A phenylalanine on a helix of the target, a DUF5675 domain-containing protein, lies against both the heavy chain (HC) and the light chain (LC) of our starting antibody Fv.

Target: MKTVQIYRTWHDKSEPTSKQTLGFMTVQDEFGRPLFAGICMERGWVDNKKMVSCIPVGLYEIRLEKSPRFNRLLWEVYGVENRSECKFHAANYWFQLNGCIAPGQLLKDINKDGYYDVTNSRNTLNNFHAAMGNDTRAILHISNK

Starting design: VH: QVQLQESGPGLVKPSETLSLTCTVSGFSIKDSDLHWVRQAPGKGLEWLGVIYPSKKPNYNTPFTSRLTISVDTSKNQFSLKLSSVTAADTAVYYCARELDDALEHWGQGTLVTVSS VL: EIVLTQSPDFQSVTPKEKVTITCRASQSVEDNLHWYQQKPDQSPKLLIKHASELLSGIPSRFSGSGSGTDFTLTINSLEAEDAATYYCQQDYGWPRTFGQGTKLEIK

The two are predicted to dock like this:
């Protein structure tokens, strides 16, 4: 099985509520050979609260599922305690996420609101899907660095 | 078959609150990015705001103090309230559903006139 | 905010001719640009998403191209039913913005 790694490298400390988590993500085949690398953006950590928090660190199964919201196949994270509909999807801004993971190419403050955004999220998502090939299941490991 | 339908009063007095409802069918409202767009007579399209599945709205900058967008999933409805209206708020108001980043499905629009 | 400037604002056109409408963004919007058609007394209709992706059910005479700041909508053989106002729209920046519109009328 391919492995997707997310390394959370920066955590917003805004009061009263953390807004975003930034990091990078990789895909490796079963031999550890790199297939993909990108930037990722998530919501801030808010105690795994539904619709506002990123998901906990740990190991997950991910599966390729059709998303009605986006009208396409997207990778969905399974086995998250008290969560559902946690997916990898395109978004440039942290507030477009509910607990999902947005891949991107670079960090930039596109709307000048003082929070970093990600560029090329749609194209980076497509490159992630290409790296996953014909697989429909994979392992996701989320860690703090 | 996806449908969106705007409803509400066609005439609103200045300084009052404009209130509209969009009733939807043929898709899951709870999983959708839902938008309001308006068009003043003879003018172009103006994006007002969006509400996400988290029920958190985000508004176009000039409207942040006056605009409220909310959703009622049990009624298959989402709504717009625009407070302290003036004649400049006279427009056709559209609800729309985003699919794959673009506004793919639109209501037929409802004209709201602000006049004393 | 990102300003979208369409050209021309208005054009009187002859059926069967090729029509080109441009949309220029004040900064790069990547490929996050969409085209809508609005006929008189109707709601807008999505034609093209992501600069060049033609929606199912839209006639093949419509096409889109471009990326970054310069985008083009093309109607290769104009039909009388294509008389409408056309809008570009970006979703890269915040807020989302529309171009001012291009009105096509039949001569």
């Amino acid at each position: 099985m391919k492995t997707v790694q997310i390394y959370r490298t920066w955590h917003d400390k805004s009061e009263p509520t953390s807004k975003q988590t930034l990091g990078f993500m990789t895909v490796q085949d079963e031999f550890g050979r790199p297939l993909f690398a990108g930037i990722c953006m998530e919501r801030g950590w808010v105690d795994n609260k539904k619709m506002v928090s990123c998901i906990p660190v740990g190991l997950y199964e991910i599966r390729l599922e059709k998303s009605p919201r986006f009208n396409r196949l997207l990778w969905e994270v399974y086995g998250v305690e008290n969560r559902s509909e946690c997916k990898f999807h395109a978004a440039n801004y942290w507030f477009q996420l509910n607990g999902c993971i947005a891949p991107g190419q670079l960090l930039k403050d596109i709307n000048k609101d003082g929070y970093y955004d990600v560029t090329n999220s749609r194209n980076t998502l497509n490159n992630f899907h290409a790296a996953m090939g014909n697989d429909t299941r994979a392992i996701l490991h989320i860690s703090n660095k | 078959q996806v449908q969106l339908q705007e409803s509400g009063p066609g005439l609103v007095k200045p300084s009052e609150t404009l209130s509209l409802t969009c009733t939807v069918s043929g898709f899951s409202i709870k999983d959708s990015d839902l938008h309001w767009v308006r068009q003043a007579p003879g003018k172009g399209l103006e994006w007002l705001g969006v509400i996400y599945p988290s029920k958190k709205p985000n508004y176009n900058t000039p409207f942040t103090s006056r605009l409220t967008i909310s959703v009622d999933t049990s009624k298959n409805q989402f709504s717009l309230k625009l407070s302290s209206v003036t004649a400049a708020d006279t427009a056709v108001y559209y609800c729309a559903r985003e699919l794959d980043d673009a506004l793919e499905h639109w209501g037929q629009g409802t004209l709201v006139t602000v006049s004393s | 905010e990102i300003v979208l400037t369409q050209s021309p604002d208005f054009q009187s056109v002859t059926p069967k001719e090729k029509v080109t409408i441009t949309c220029r963004a004040s900064q790069s919007v990547e490929d996050n640009l969409h085209w809508y058609q609005q006929k008189p007394d109707q709601s807008p209709k999505l034609l093209i998403k992501h600069a060049s992706e033609l929606l199912s059910g839209i006639p093949s005479r419509f096409s889109g191209s471009g990326s970054g700041t310069d985008f083009t909508l093309t109607i290769n053989s104009l039909e009388a039913e294509d008389a409408a106002t056309y809008y570009c729209q970006q979703d890269y920046g915040w807020p989302r913005t529309f171009g001012q519109g291009t009105k096509l009328e039949i001569k």

All structures and binding changes here are computed predictions, not laboratory observations. Numbering runs sequentially along each chain, and residues without HC or LC belong to the target.

## Trial 1

HC Y52 rests against F95 and Q96, and LC R96 grazes Q96. What follows from Y to V at HC position 52 with R to I at LC position 96? Predicted affinity falls. No reliable pose emerges, though valine may be too short to replace the ring.

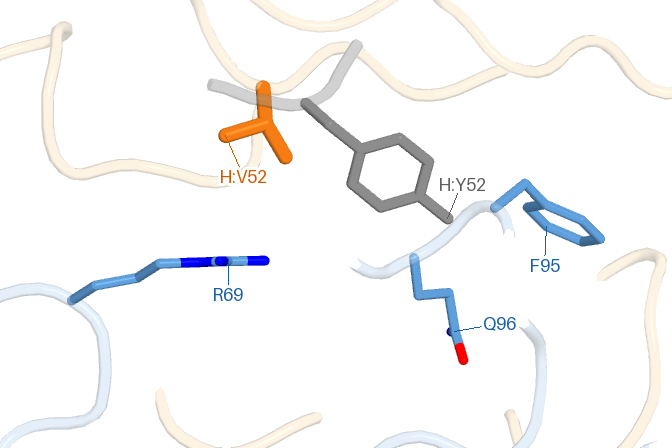
Y to V at HC position 52 near F95 and Q96, with the old side chain gray, the new orange and the target blue. These views use one predicted model apiece and draw its polar contacts as dashes; a bond that most other predictions lack is treated as absent in the text.

## Trial 2

HC S54 brushes M51 and N98, while LC E30 hydrogen-bonds to the N120 backbone. How about S to H at HC position 54 and E to R at LC position 30? Predicted binding is sharply reduced. The pose is uncertain, and either larger residue could be responsible.

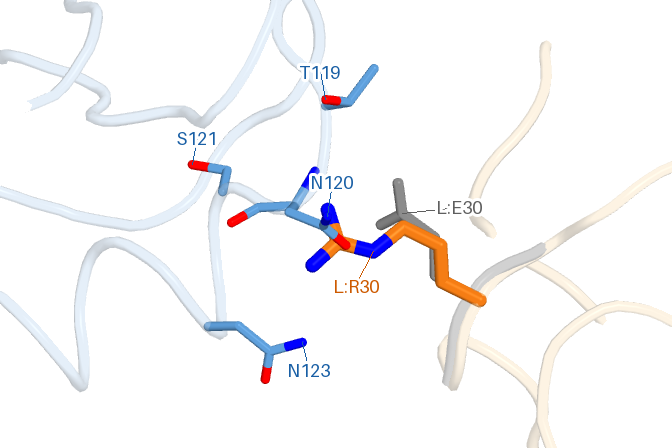
E to R at LC position 30 near N120, overlaid on the earlier pose.

## Trial 3

HC D33 forms a salt bridge with R69, HC N58 touches F95, and LC D31 and LC H50 engage R122. What if we combine D to Q at position 33 and N to L at 58 in HC with D to Y at 31 and H to E at 50 in LC? The variant comes out far behind in the prediction. It lacks a dependable pose, but removing the arginines' aspartate partners is a plausible cause.

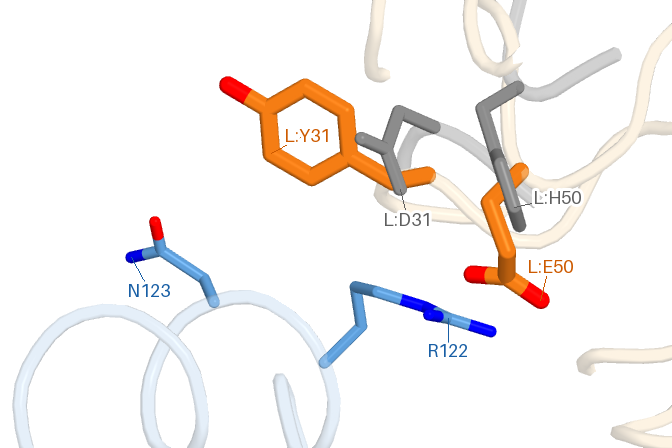
H to E at LC position 50 and D to Y at LC position 31, near R122.

## Trial 4

LC G93 just reaches Y93 and I110. What does G to Q at this position do? The substitution is computed to be unfavorable. With no trustworthy pose, crowding or lost backbone flexibility is only a guess.

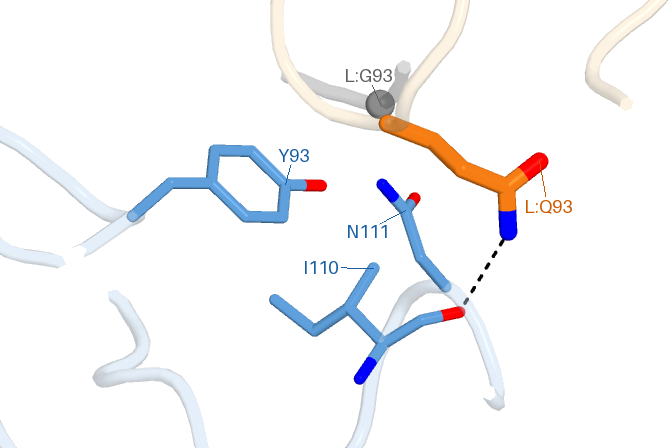
G to Q at LC position 93, near Y93 and I110.

## Trial 5

HC N58 touches F95, and LC Y92 lies against I110 while its backbone bonds to Y93. How do N to V at HC position 58 and Y to S at LC position 92 fare? The predicted effect is negative. The pose is unresolved, though serine probably cannot cover I110.

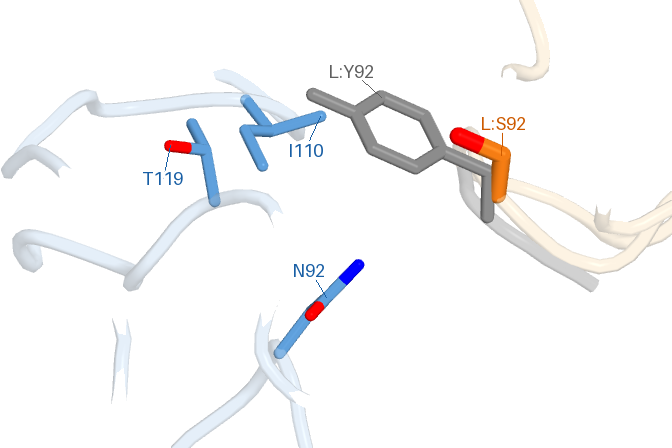
Y to S at LC position 92, near N92 and I110.

## Trial 6

LC W94 contacts F95 and N111, and its backbone bonds to Y93. What happens with W to Q at this position? Predicted affinity rises, making this the best design so far. Glutamine keeps the bond and settles against Y93, while HC K56 now reaches the target's W94 and F95. A slimmer, polar side chain may let the antibody seat better.

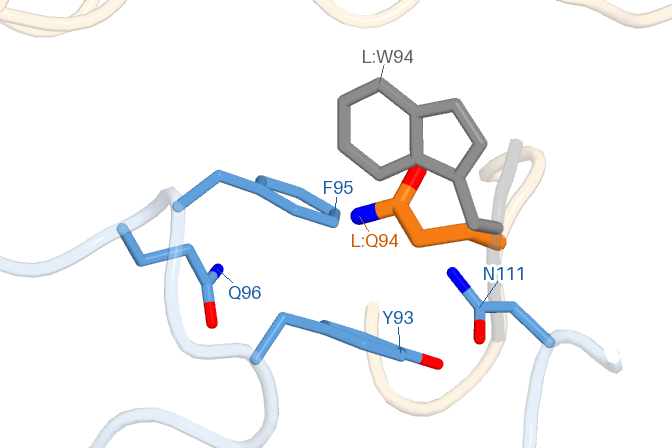
W to Q at LC position 94, near Y93 and F95.

## Trial 7

HC D101 skims R122, and LC Q94 now sits against Y93. What of D to F at HC position 101 with Q to N at LC position 94? Predicted binding is improved, and both carry forward. The ring meets A90 and A91, LC N94 shifts its backbone bond to N111, and neighboring LC backbones bond to Y93. Covering nonpolar alanines may help, but the substitutions' effects cannot be separated.

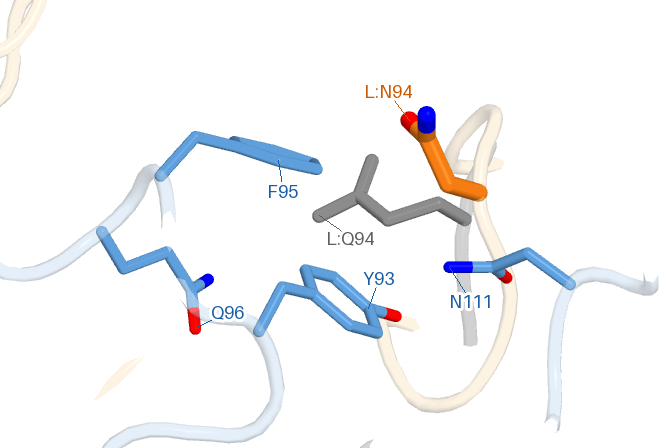
Q to N at LC position 94, near Y93 and N111.

## Trial 8

LC P95 makes no lasting target contact. Where does P to V at this position lead? Predicted affinity falls steeply. Valine also stays clear of the target, while contacts from HC D31, HC K56 and HC N58 are lost. Proline probably holds its loop in a shape that positions the wider interface.

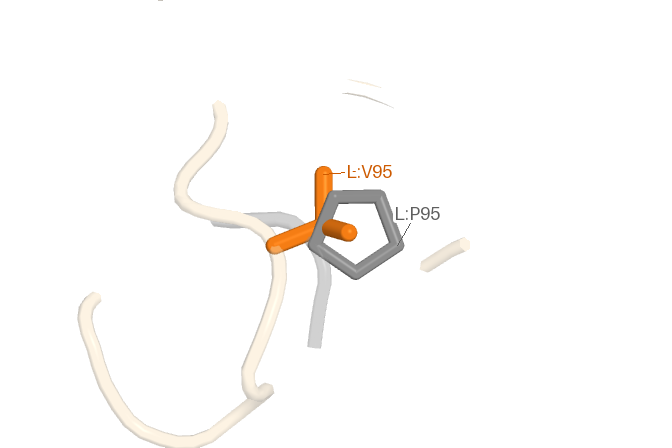
P to V at LC position 95, with no target residue close enough to show.

## Trial 9

LC R96 lightly touches the target's Q96. What would you expect from R to Q here? It comes out behind in the prediction. Glutamine makes no stable contact, and the backbone bonds from LC D91 and LC N94 disappear, suggesting that arginine supports the loop.

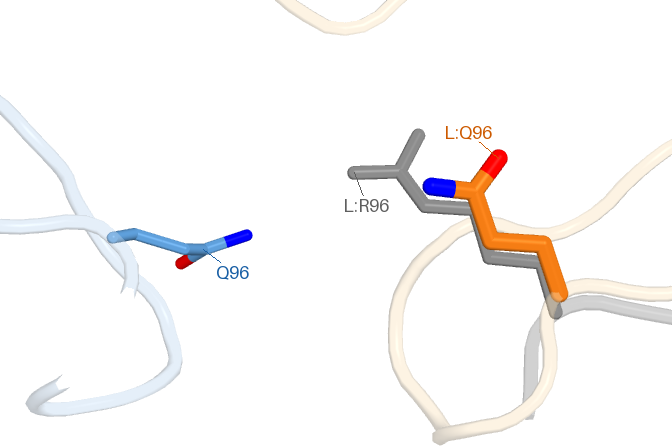
R to Q at LC position 96, near target Q96.

## Trial 10

HC P53 touches R69, HC K56 meets W94 and F95, HC L99 grazes R69 and N71, and LC N94 contacts Y93 and N111. What comes of P to I at position 53, K to N at 56 and L to V at 99 in HC, plus N to Q at LC position 94? The combination is computed to be favorable and becomes the best design so far.

HC I53 stays against R69, HC N56 keeps F95, and LC Q94 regains its backbone bond to Y93. HC S54 and HC D100 now hydrogen-bond to the backbones of F95 and R69, respectively. The loops may fit more closely, though no single substitution can take credit.

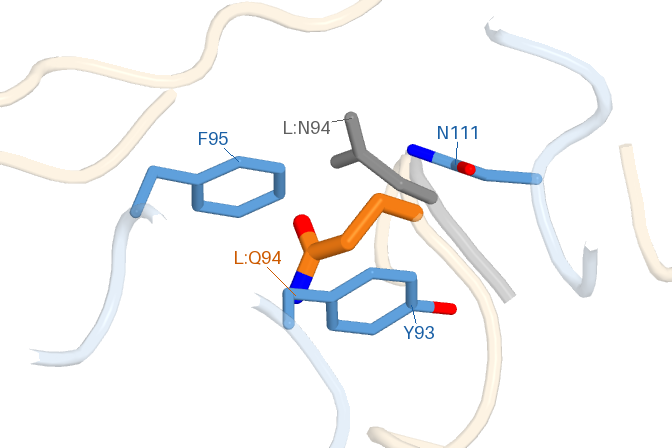
N to Q at LC position 94, near Y93 and F95.

## Trial 11

HC I53 leans on R69. How does I to D at this position fare? Predicted binding is reduced. Aspartate gains a salt bridge with R69 and a hydrogen bond to N98, but HC S54 and HC D100 lose their bonds to target backbone. The new pairing may pull the loops out of place.

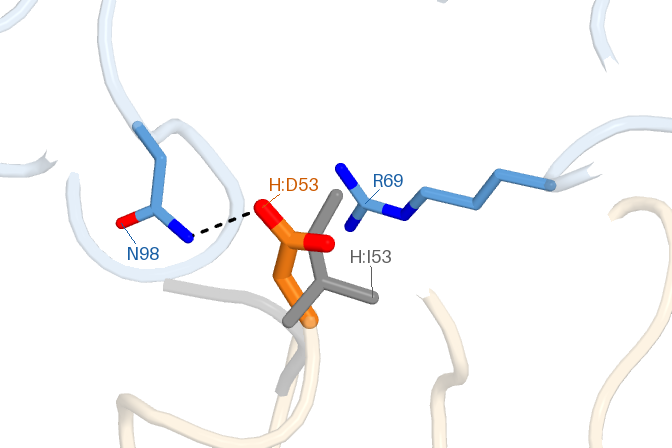
I to D at HC position 53, near R69 and N98.

## Trial 12

LC Q94 touches Y93 and F95, with a backbone bond to Y93. And Q to I here? Predicted affinity falls. Isoleucine touches both rings but loses the bond. Since tryptophan also trails glutamine, this position seems to prefer a flexible, polar side chain.

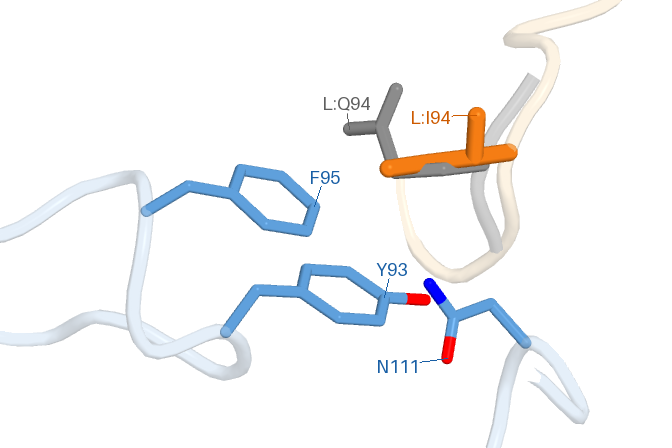
Q to I at LC position 94, near Y93 and F95.

## Trial 13

HC V99 brushes P68, R69 and N71, and LC Y92 covers I110. What do V to N at HC position 99 and Y to E at LC position 92 bring? The predicted effect is strongly negative. Glutamate bonds to N92 but leaves I110, and HC D100 loses its hold on R69 and F70. The polar gain apparently cannot repay those losses.

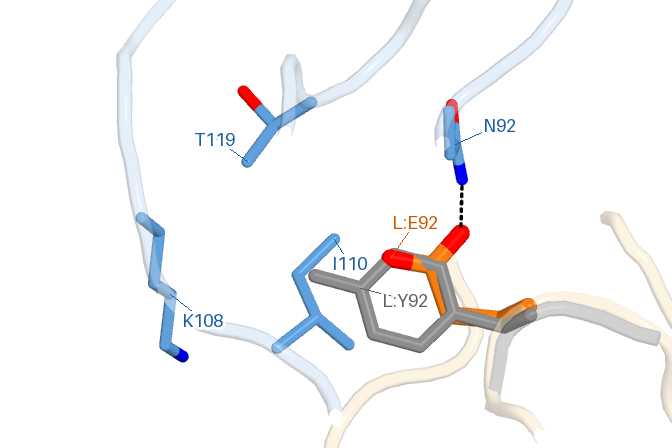
Y to E at LC position 92, near N92 and I110.

## Trial 14

HC D33 pairs with R69, HC F101 meets F70 and A90, LC E53 pairs with R122, and LC G93 skims Y93 and I110. What about D to F at position 33 and F to T at 101 in HC, with E to L at 53 and G to L at 93 in LC? Predicted binding is greatly reduced. The replaced acids' salt bridges vanish, and threonine finds no steady partner. A new bridge from HC D100 to R122 seems insufficient compensation.

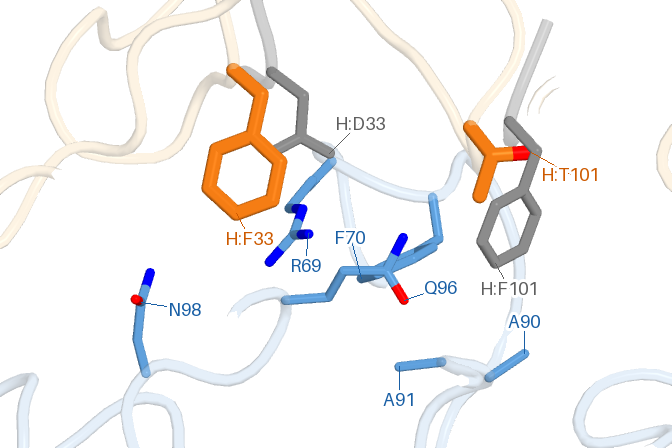
F to T at HC position 101 and D to F at HC position 33, near R69, F70 and A90.

## Trial 15

HC S54 bonds to the F95 backbone and touches N98. Which way does S to D here take us? It is computed to be unfavorable. Aspartate forms a salt bridge with R43, but the backbone bond goes, and HC N56 and LC Q94 leave F95. Serine's small hydroxyl, able to donate a hydrogen bond, probably fits better.

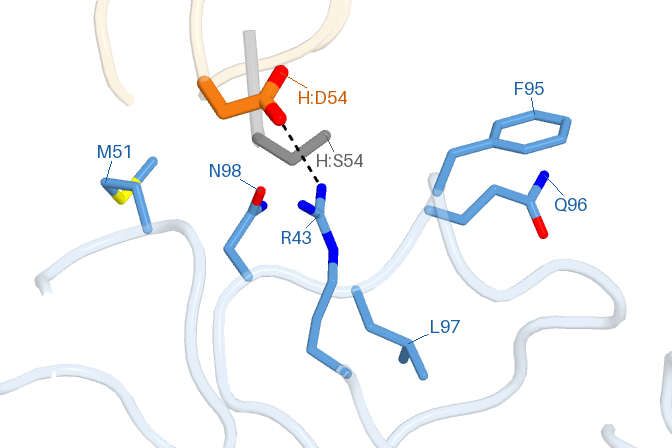
S to D at HC position 54, near R43, F95 and N98.

## Trial 16

HC E98 just reaches R69, and LC Y92 rests on I110. What results from E to F at HC position 98 and Y to R at LC position 92? The pair comes out far behind in the prediction. Arginine keeps I110 and bonds to the V118 backbone, but phenylalanine finds no partner, and HC S54 and HC D100 lose their hydrogen bonds. Disturbed HC loops may outweigh the LC gains.

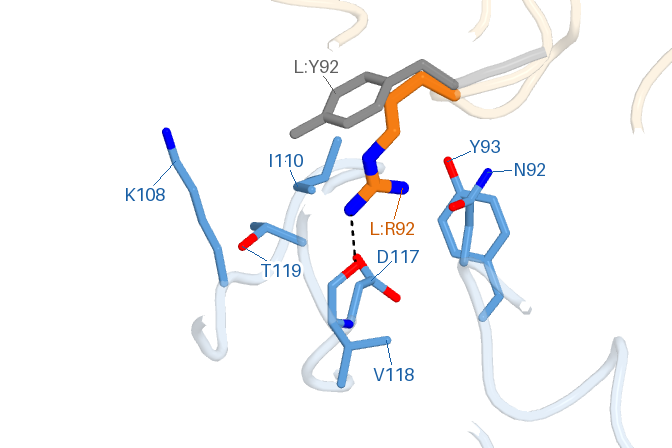
Y to R at LC position 92, near I110 and V118.

## Trial 17

HC D100 touches F70 and bonds backbone to backbone with R69, while LC Y92 contacts I110. How do D to W at HC position 100 and Y to K at LC position 92 compare? Predicted affinity falls sharply. Tryptophan spreads across F70, H89, R122 and their neighbors, but lysine leaves I110, HC F101 leaves F70, and LC E53 loses its bridge to R122. The bulky ring may displace useful contacts.

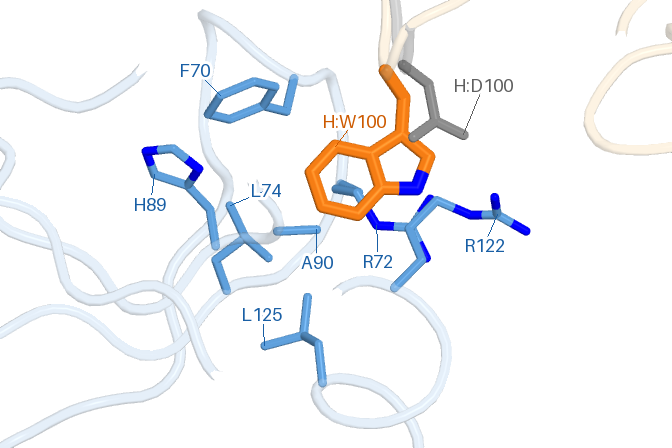
D to W at HC position 100, near F70, H89 and R122.

## What does this target want?

The best design overall comes from trial 10 and is far ahead of the start in the prediction. It carries HC I53, HC N56, HC V99, HC F101 and LC Q94.

Final design: VH: QVQLQESGPGLVKPSETLSLTCTVSGFSIKDSDLHWVRQAPGKGLEWLGVIYISKNPNYNTPFTSRLTISVDTSKNQFSLKLSSVTAADTAVYYCAREVDFALEHWGQGTLVTVSS VL: EIVLTQSPDFQSVTPKEKVTITCRASQSVEDNLHWYQQKPDQSPKLLIKHASELLSGIPSRFSGSGSGTDFTLTINSLEAEDAATYYCQQDYGQPRTFGQGTKLEIK

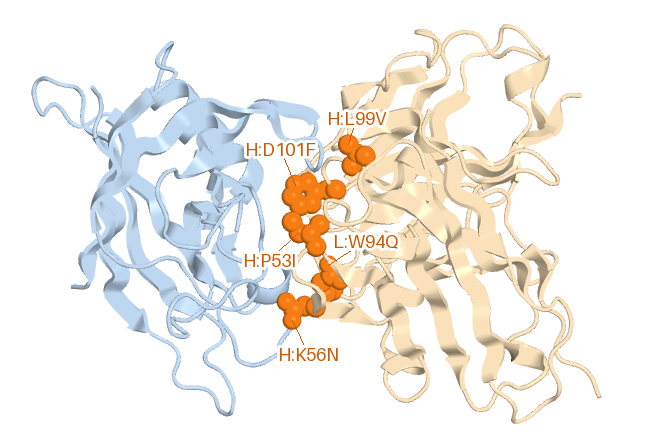
The final complex, with the target pale blue, the binder pale orange and substituted side chains as orange spheres.

The predictions favor acidic partners for the target's arginines: HC D33 for R69, and LC D31 and LC E53, alongside LC H50, for R122. They also favor aromatic rings on nonpolar surfaces: HC Y52 on F95, HC F101 on F70 and A90, and LC Y92 on I110. These preferences are inferred from combined substitutions, so each is tentative.

Single substitutions speak more directly. The predictions favor isoleucine over aspartate at HC 53, serine over aspartate at HC 54, and glutamine over tryptophan or isoleucine at LC 94. They also favor keeping LC G93, LC P95 and LC R96, which may shape their loop despite scant target contact. Above all, they argue against adding a salt bridge or a bulky side chain at the expense of existing packing and backbone hydrogen bonds.